Side-chain changes in a nanobody against a Lachnospiraceae DUF3783 protein

The target was a DUF3783 domain-containing protein from Lachnospiraceae, possibly a single domain of it: MEKILLFHGDTETERKVRNVANRLKMNMTSMSDPDPDSLLEDLAQGREVSQDVSANPEASLLLFCGLREKRLDKLLFELRREEVTVEYKAILTPVNRTWTLRHLCLEMQREKAAISRKS

The starting binder was this nanobody, numbered sequentially along its chain: QVQLQESGGGLVQAGGSLRLSCAVSGSIFSLSVLDWYRQAPGKQRELVASLTRGGNQMYADSVKGRFTITRDNAKNTVYLQMNSLKPEDTAVYYCHALLFGSKVLSVSSDYWGQGTQVTVSS

Predicted structure:
């Protein structure tokens, strides 16, 4: 099932992403305050693990689920045409599906820092 | 530093051709979706062409069939071949890289060139 998850999006970002998702006939869910200790696969299926957690990172994130490469390419193209701006984009994979959202955000931060050092 | 440097712009007659080049820092070239944008005076900047890491090419409707985006991995260079040029193609053309990380697909990082002017006379 092709699905787009938007975390920590503002109203305008959510509207733009929903417009693109509707145009491409993809399912879309927006979560403004997800539990960062939820597993990505549970969030993708609308399941959350309830727990007492510290404040979530506030960076906006799109998580792409179940997209073949050419569908992802089209989605990314249309998101750029719609001028969607989010801090992070990631794909749900067999490797990361059992990561928590917290873990994913840390890995994205680490990748961003590593790329900056190589400049 | 990350740098994108466009070249190849100029004045051309309608119906003519130009090839734009953009040299991209090797640290990000293979990790990026590579785009060309353009901005005509008084208009919004528009995405014209995109080339993904896997070689998928996508174009705005207004240039489809006339423009071709390609790359030379040995030279870390992306090209925009523009054929059958029209006065409406007159704009500053910008090279753009959308960077993807190696472990997750995307870090939200954009890199822009300085632009190169293309003028198409009637």
């Amino acid at each position: 099932m092709e699905k787009i998850l938007l975390f920590h999006g503002d109203t305008e970002t959510e509207r733009k992403v929903r417009n693109v998702a509707n145009r491409l006939k993809m399912n879309m869910t927006s979560m403004s305050d997800p539990d960062p200790d939820s597993l990505l696969e549970d969030l993708a299926q609308g399941r959350e693990v309830s727990q007492d957690v510290s404040a979530n990172p506030e960076a906006s994130l799109l998580l792409f689920c179940g997209l073949r490469e050419k569908r992802l390419d089209k989605l990314l193209f249309e998101l750029r045409r719609e001028e969607v701006t989010v801090e992070y984009k990631a794909i749900l994979t067999p490797v990361n599906r059992t990561w928590t959202l917290r873990h994913l955000c840390l890995e994205m931060q680490r990748e961003k820092a590593a790329i900056s050092r190589k400049s | 530093q990350v740098q994108l440097q466009e070249s190849g712009g100029g004045l051309v007659q309608a119906g003519g051709s130009l090839r734009l080049s953009c040299a991209v820092s090797g640290s990000i070239f293979s990790l990026s979706v590579l785009d060309w944008y353009r901005q005509a005076p008084g208009k919004q900047r528009e995405l014209v062409a995109s080339l993904t890491r896997g070689g998928n090419q996508m174009y705005a409707d207004s240039v489809k069939g006339r423009f071709t985006i390609t790359r030379d991995n040995a030279k870390n260079t992306v090209y925009l071949q523009m054929n059958s040029l029209k006065p409406e193609d007159t704009a500053v053309y910008y090279c753009h890289a959308l960077l993807f990380g190696s472990k997750v697909l995307s870090v939200s990082s954009d890199y822009w060139g300085q632009g190169t002017q293309v003028t198409v006379s009637s």

All structures and binding effects described here came from calculation, and none was measured.

The first round tested S50E in the binder's CDR2, and predicted affinity was far lower. The serine had rested against target F77 and formed a hydrogen bond with target R80, whereas the mutant could not be placed reliably on the target. A glutamate might seem a natural partner for an arginine, but the longer, charged side chain probably did not fit the space beside F77. The starting design remained the parent.

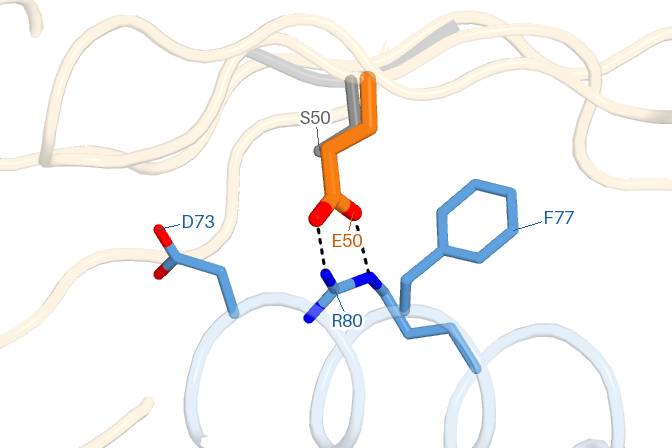
S50E is shown with target D73, F77 and R80, with the old side chain in gray, the new one in orange and target residues in blue. Dashes in these pictures mark polar contacts in a single prediction; the text goes by what most predictions agree on, which may be fewer bonds.

V107S, in CDR3, made no real difference to predicted affinity. The valine had only grazed target E87 and K112. The serine formed a hydrogen bond with target E111, and binder L98 came to lie against target R80. A hydrogen bond at a protein surface often does little more than replace one with water, which may explain the lack of gain. The mutation was not kept.

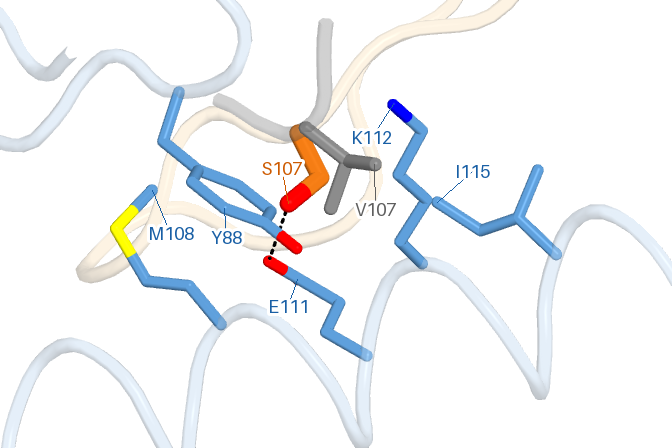
V107S is shown with target Y88, M108, E111, K112 and I115.

The neighboring CDR3 mutation S106I was favored by the calculation. The serine had held the target only through a hydrogen bond between its backbone and that of K89, a strand residue. Isoleucine preserved this bond and added side-chain contact with target F64, K89 and I91. Binder V104 also gained a backbone bond with target I91 and a contact with T93. The likely benefit was that a hydrophobic side chain now covered a largely nonpolar patch, and its branched shape suited an extended backbone. The S106I design became the parent.

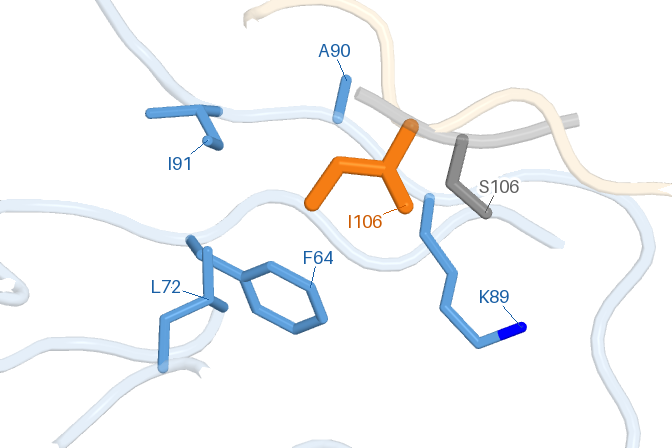
S106I is shown with target F64, L72, K89, A90 and I91.

With D35G in CDR1, the nanobody was expected to be a much weaker binder. The aspartate had formed a salt bridge with R80, on a target helix, and glycine made no lasting contact in its place. The binder's framework residue L47 also lost contact with target R81. The size of the effect suggested that the charge pair helped anchor this side of the interface.

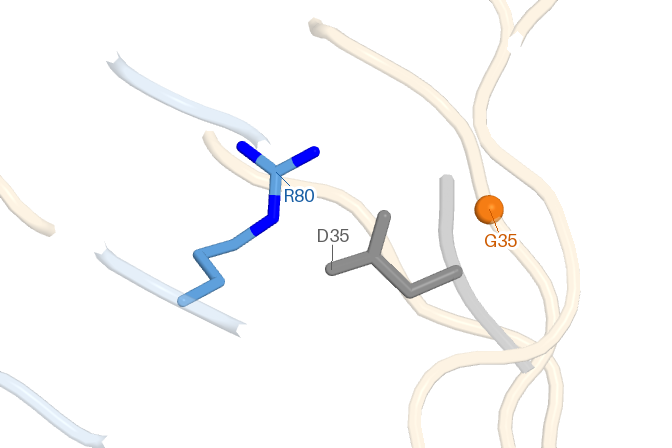
D35G is shown with target R80.

The next round introduced S109T in CDR3, and the design performed about as well as the parent in silico. The serine had no persistent contact with the target, and the threonine merely brushed target I115. An extra methyl group at the margin of the interface apparently buried too little surface to matter, and the serine stayed.

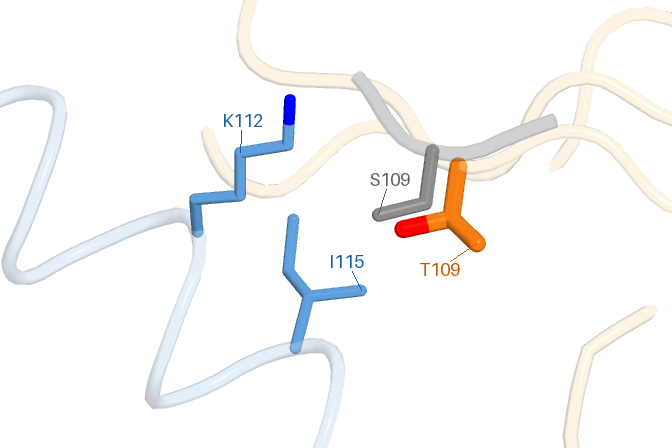
S109T is shown with target K112 and I115.

D35T made the nanobody less likely to bind, by the model. The salt bridge to target R80 gave way to a faint contact. Binder L47 lost its contact with the same arginine, and binder N56 lost its hydrogen bond to target D73. Threonine fared less badly than glycine, perhaps because it filled some of the space, but neither supplied the negative charge that R80 seemed to need. The aspartate was retained.

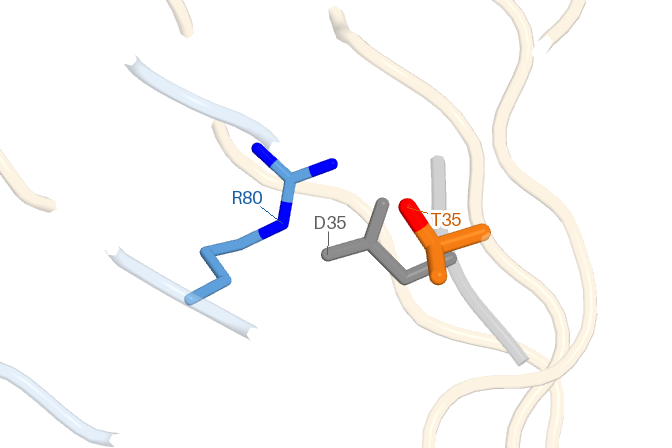
D35T is shown with target R80.

In CDR3, I106K underperformed the parent in silico. The lysine lay against target I91 but no longer met F64 or K89, and its backbone bond moved from K89 to I91. Other binder residues shifted too: L98 reached target L76, F100 reached I91, and V104 exchanged its earlier contacts with I91 and T93 for a backbone hydrogen bond to T93. In CDR2, N56 lost its bond to target D73. A positive charge was probably ill suited to a nonpolar patch bordered by the target's own K89, and the rearrangement did not make up for it.

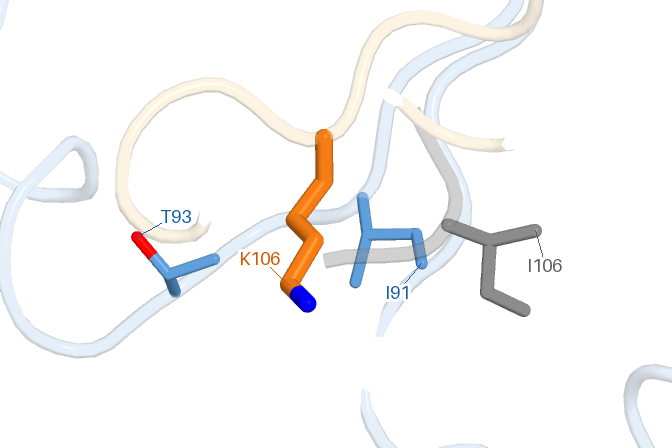
I106K is shown with target I91 and T93, with the old binder superimposed on the new pose.

Predicted affinity was essentially unchanged by L99S, also in CDR3. The leucine had leaned on target I115, and the serine made no consistent contact. That hydrophobic contact therefore seemed to contribute little, a reminder that a residue can touch the target without doing much to hold it. The parent stayed as it was.

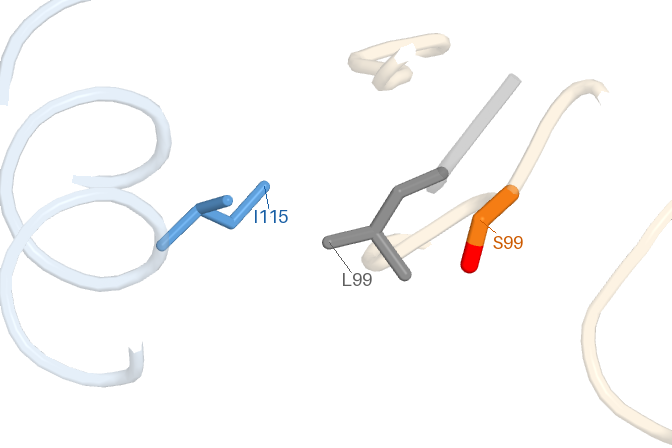
L99S is shown with target I115.

The calculation strongly disfavored S50R in CDR2. In place of the serine's contact with target F77 and hydrogen bond to R80, the model found no dependable arrangement of the complex. Repulsion from R80 may have contributed, but the oppositely charged glutamate had also fared very poorly. The simpler inference was that this position had no room for a long, charged side chain of either sign.

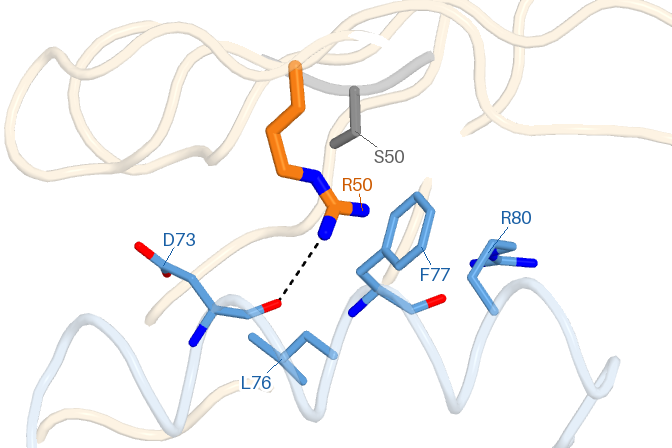
S50R is shown with target D73, L76, F77 and R80.

V107D, in CDR3, was expected to give a stronger binder. In the current parent, the valine lay against target E111, K112 and I115 on a helix. The aspartate instead lay along target K89 and formed a salt bridge with it. Binder K103 gained a backbone hydrogen bond and close contact with target E111, and binder T52 gained a hydrogen bond to D73, while V104 gave up its backbone bond with I91 and its contact with T93. Serine had brought no gain here, albeit in an earlier parent, so the negative charge was the likely advantage. The design carrying S106I + V107D became the parent.

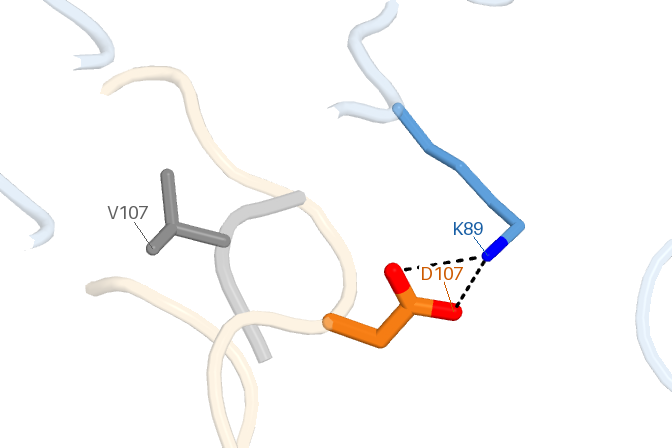
V107D is shown with target K89, with the old binder superimposed on the new pose.

The calculation was indifferent to I106L. The binder's isoleucine by now touched target F64, L76, K89, A90 and I91. Leucine kept these contacts apart from L76, and it preserved the backbone bond with K89. The patch appeared to accept an aliphatic side chain of this size regardless of where it branched. Isoleucine was carried forward.

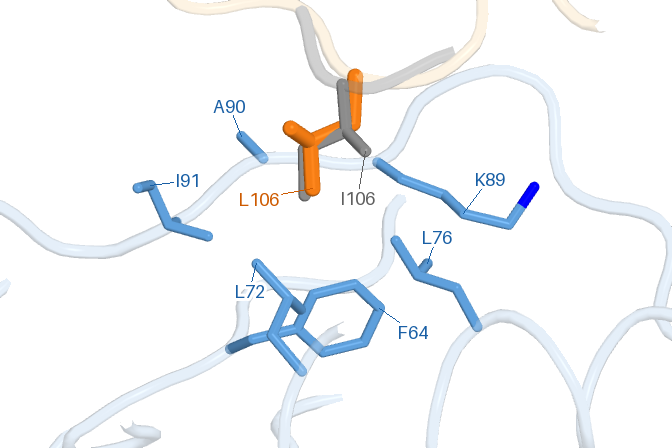
I106L is shown with target F64, L72, L76, K89, A90 and I91.

At the same position, I106W lowered predicted affinity. Tryptophan lost the contacts with the nonpolar patch and the backbone bond, keeping only a glancing contact with target K89. Binder K103 also ceased to lie against target E111. Hydrophobicity alone was evidently not enough: the broad, rigid ring was probably too large to settle where isoleucine and leucine had fitted.

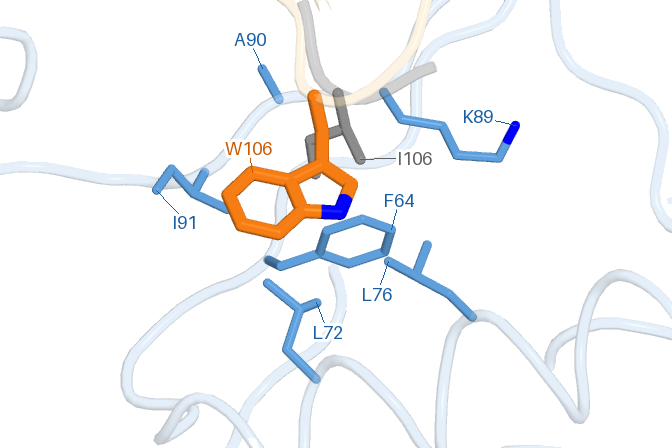
I106W is shown with target F64, L72, L76, K89, A90 and I91.

Y59M, in CDR2, was disfavored by the calculation. Both tyrosine and methionine only skimmed target F77, so direct contact did not explain the result. Binder T52 and N56, however, both lost their hydrogen bonds to target D73. The tyrosine may have helped hold CDR2 in the shape that presented those side chains, and it was retained.

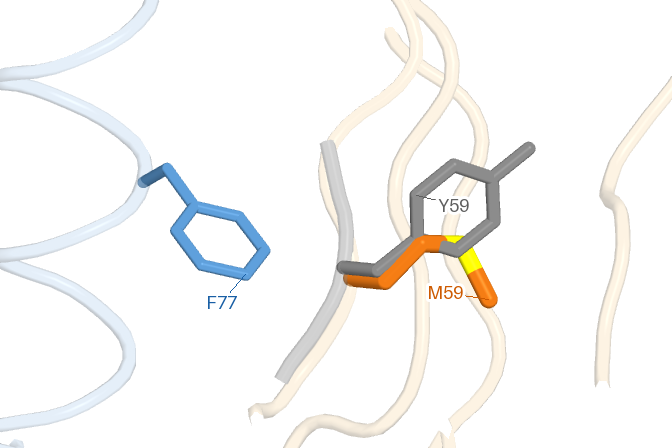
Y59M is shown with target F77.

With G54R in CDR2, the nanobody was about as likely to bind as the parent, by the model. The glycine had scarcely reached target E69, whereas the arginine lay against it and formed a salt bridge. At the same time, binder T52 lost its hydrogen bond to target D73. The gain and loss may have canceled, or the new charge pair may have been too exposed to water to add much. The mutation was not adopted.

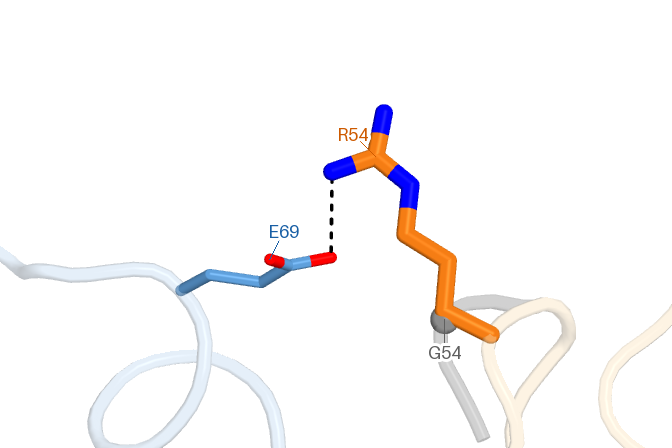
G54R is shown with target E69.

Another CDR2 mutation, M58I, left predicted affinity about level. Like methionine, isoleucine sat against target D73, K74 and F77. In the binder's framework, E46 gained a salt bridge with target R81 and L47 gained a backbone hydrogen bond to it, without any evident benefit. The helix face seemed satisfied by either nonpolar side chain, and methionine stayed.

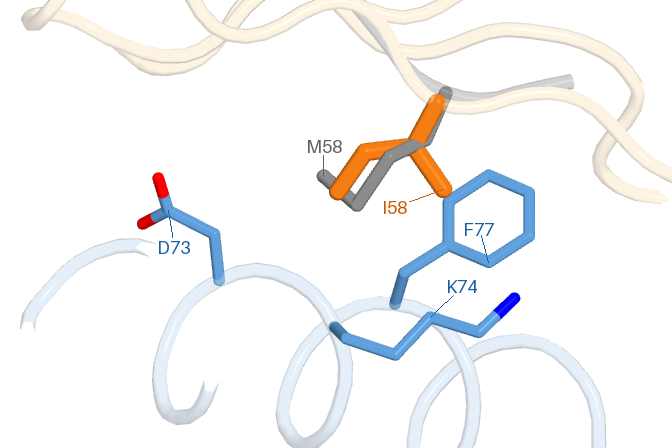
M58I is shown with target D73, K74 and F77.

L98I, in CDR3, was neither favored nor disfavored. Leucine and isoleucine both rested against target R80, whose side chain offers a nonpolar stretch as well as a charged tip. Such a contact apparently did not depend on the position of the branch, and the parent kept its leucine.

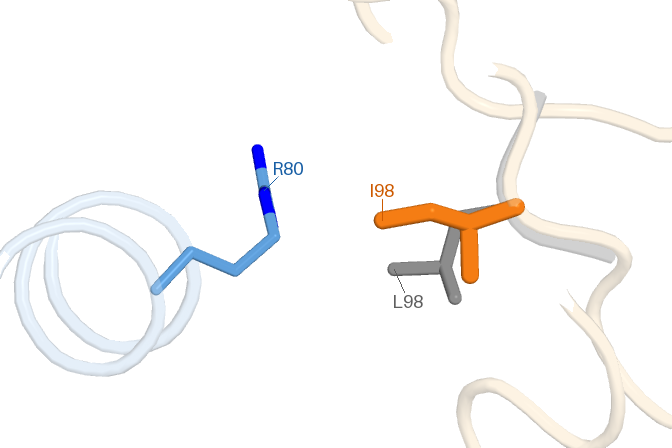
L98I is shown with target R80.

The M58L design in turn matched the parent in silico. Leucine covered the same target residues as the CDR2 methionine, D73, K74 and F77, and binder E46 and L47 again picked up their bonds to target R81. Together with M58I, this suggested that the position tolerated medium-sized hydrophobic side chains with little preference among them. The parent was unchanged.

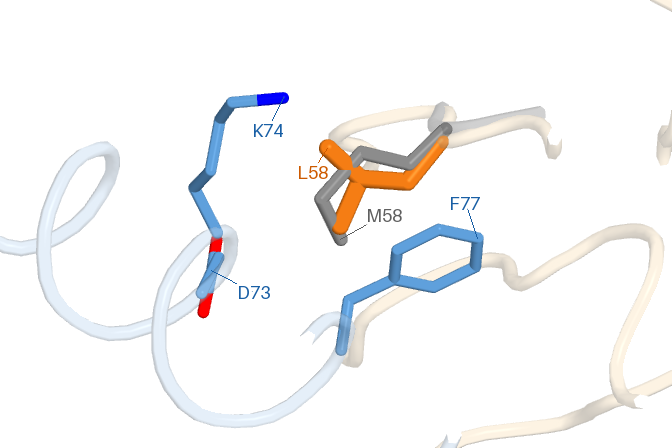
M58L is shown with target D73, K74 and F77.

V104R, in CDR3, was expected to make a weaker binder. The valine had nestled among the target's W99, L104, E107 and M108, with a backbone hydrogen bond to E111. Arginine left that site, lying against target T93 and forming a backbone bond with I91. Binder K103 lost its contacts with target E111, and binder L105 lost contact with Y88. Despite the nearby glutamates, the site seemed to suit a compact nonpolar residue, and the long, charged one probably displaced this stretch of the loop.

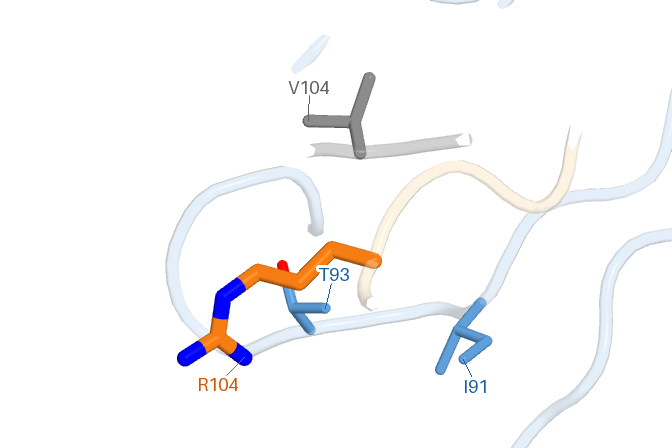
V104R is shown with target I91 and T93, with the old binder superimposed on the new pose.

The best design overall carried S106I + V107D. Its predicted affinity was far higher than that of the starting nanobody, although the modelled interface was only moderately certain.

Its sequence was: QVQLQESGGGLVQAGGSLRLSCAVSGSIFSLSVLDWYRQAPGKQRELVASLTRGGNQMYADSVKGRFTITRDNAKNTVYLQMNSLKPEDTAVYYCHALLFGSKVLIDSSDYWGQGTQVTVSS

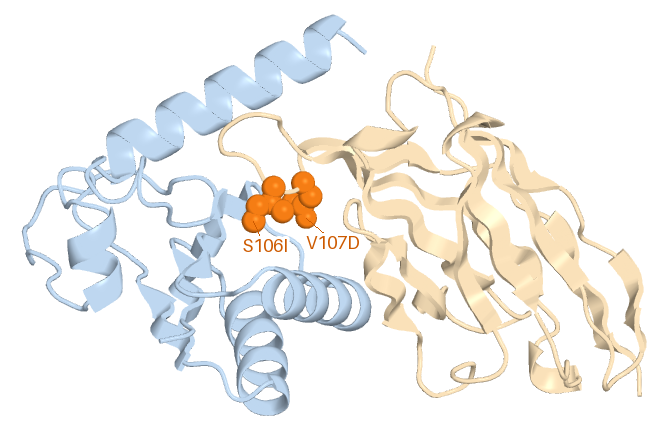
The whole final complex is shown with the target in pale blue, the binder in pale orange and the side chains that differ from the start as orange spheres.

Taken together, the predictions favored a binder that gripped two parts of this target. On the helix bearing D73, F77 and R80, they favored an aspartate at binder position 35 to pair with R80 and a small serine at 50 beside F77. Methionine, isoleucine or leucine served at binder position 58, while tyrosine was preferred to methionine at 59, possibly for supporting the hydrogen bonds from T52 and N56 to target D73.

Along the target strand bearing K89 and I91 and the neighboring helix, the predictions favored a compact nonpolar residue at binder position 104, isoleucine or leucine at 106 with its backbone bonded to K89, and aspartate at 107 to pair with that lysine. The mutations tried at binder positions 54, 98, 99 and 109 made little computed difference. The changes to avoid, by the model, were removing the charge at 35, placing long charged side chains at 50, 104 or 106, and crowding 106 with a large aromatic ring.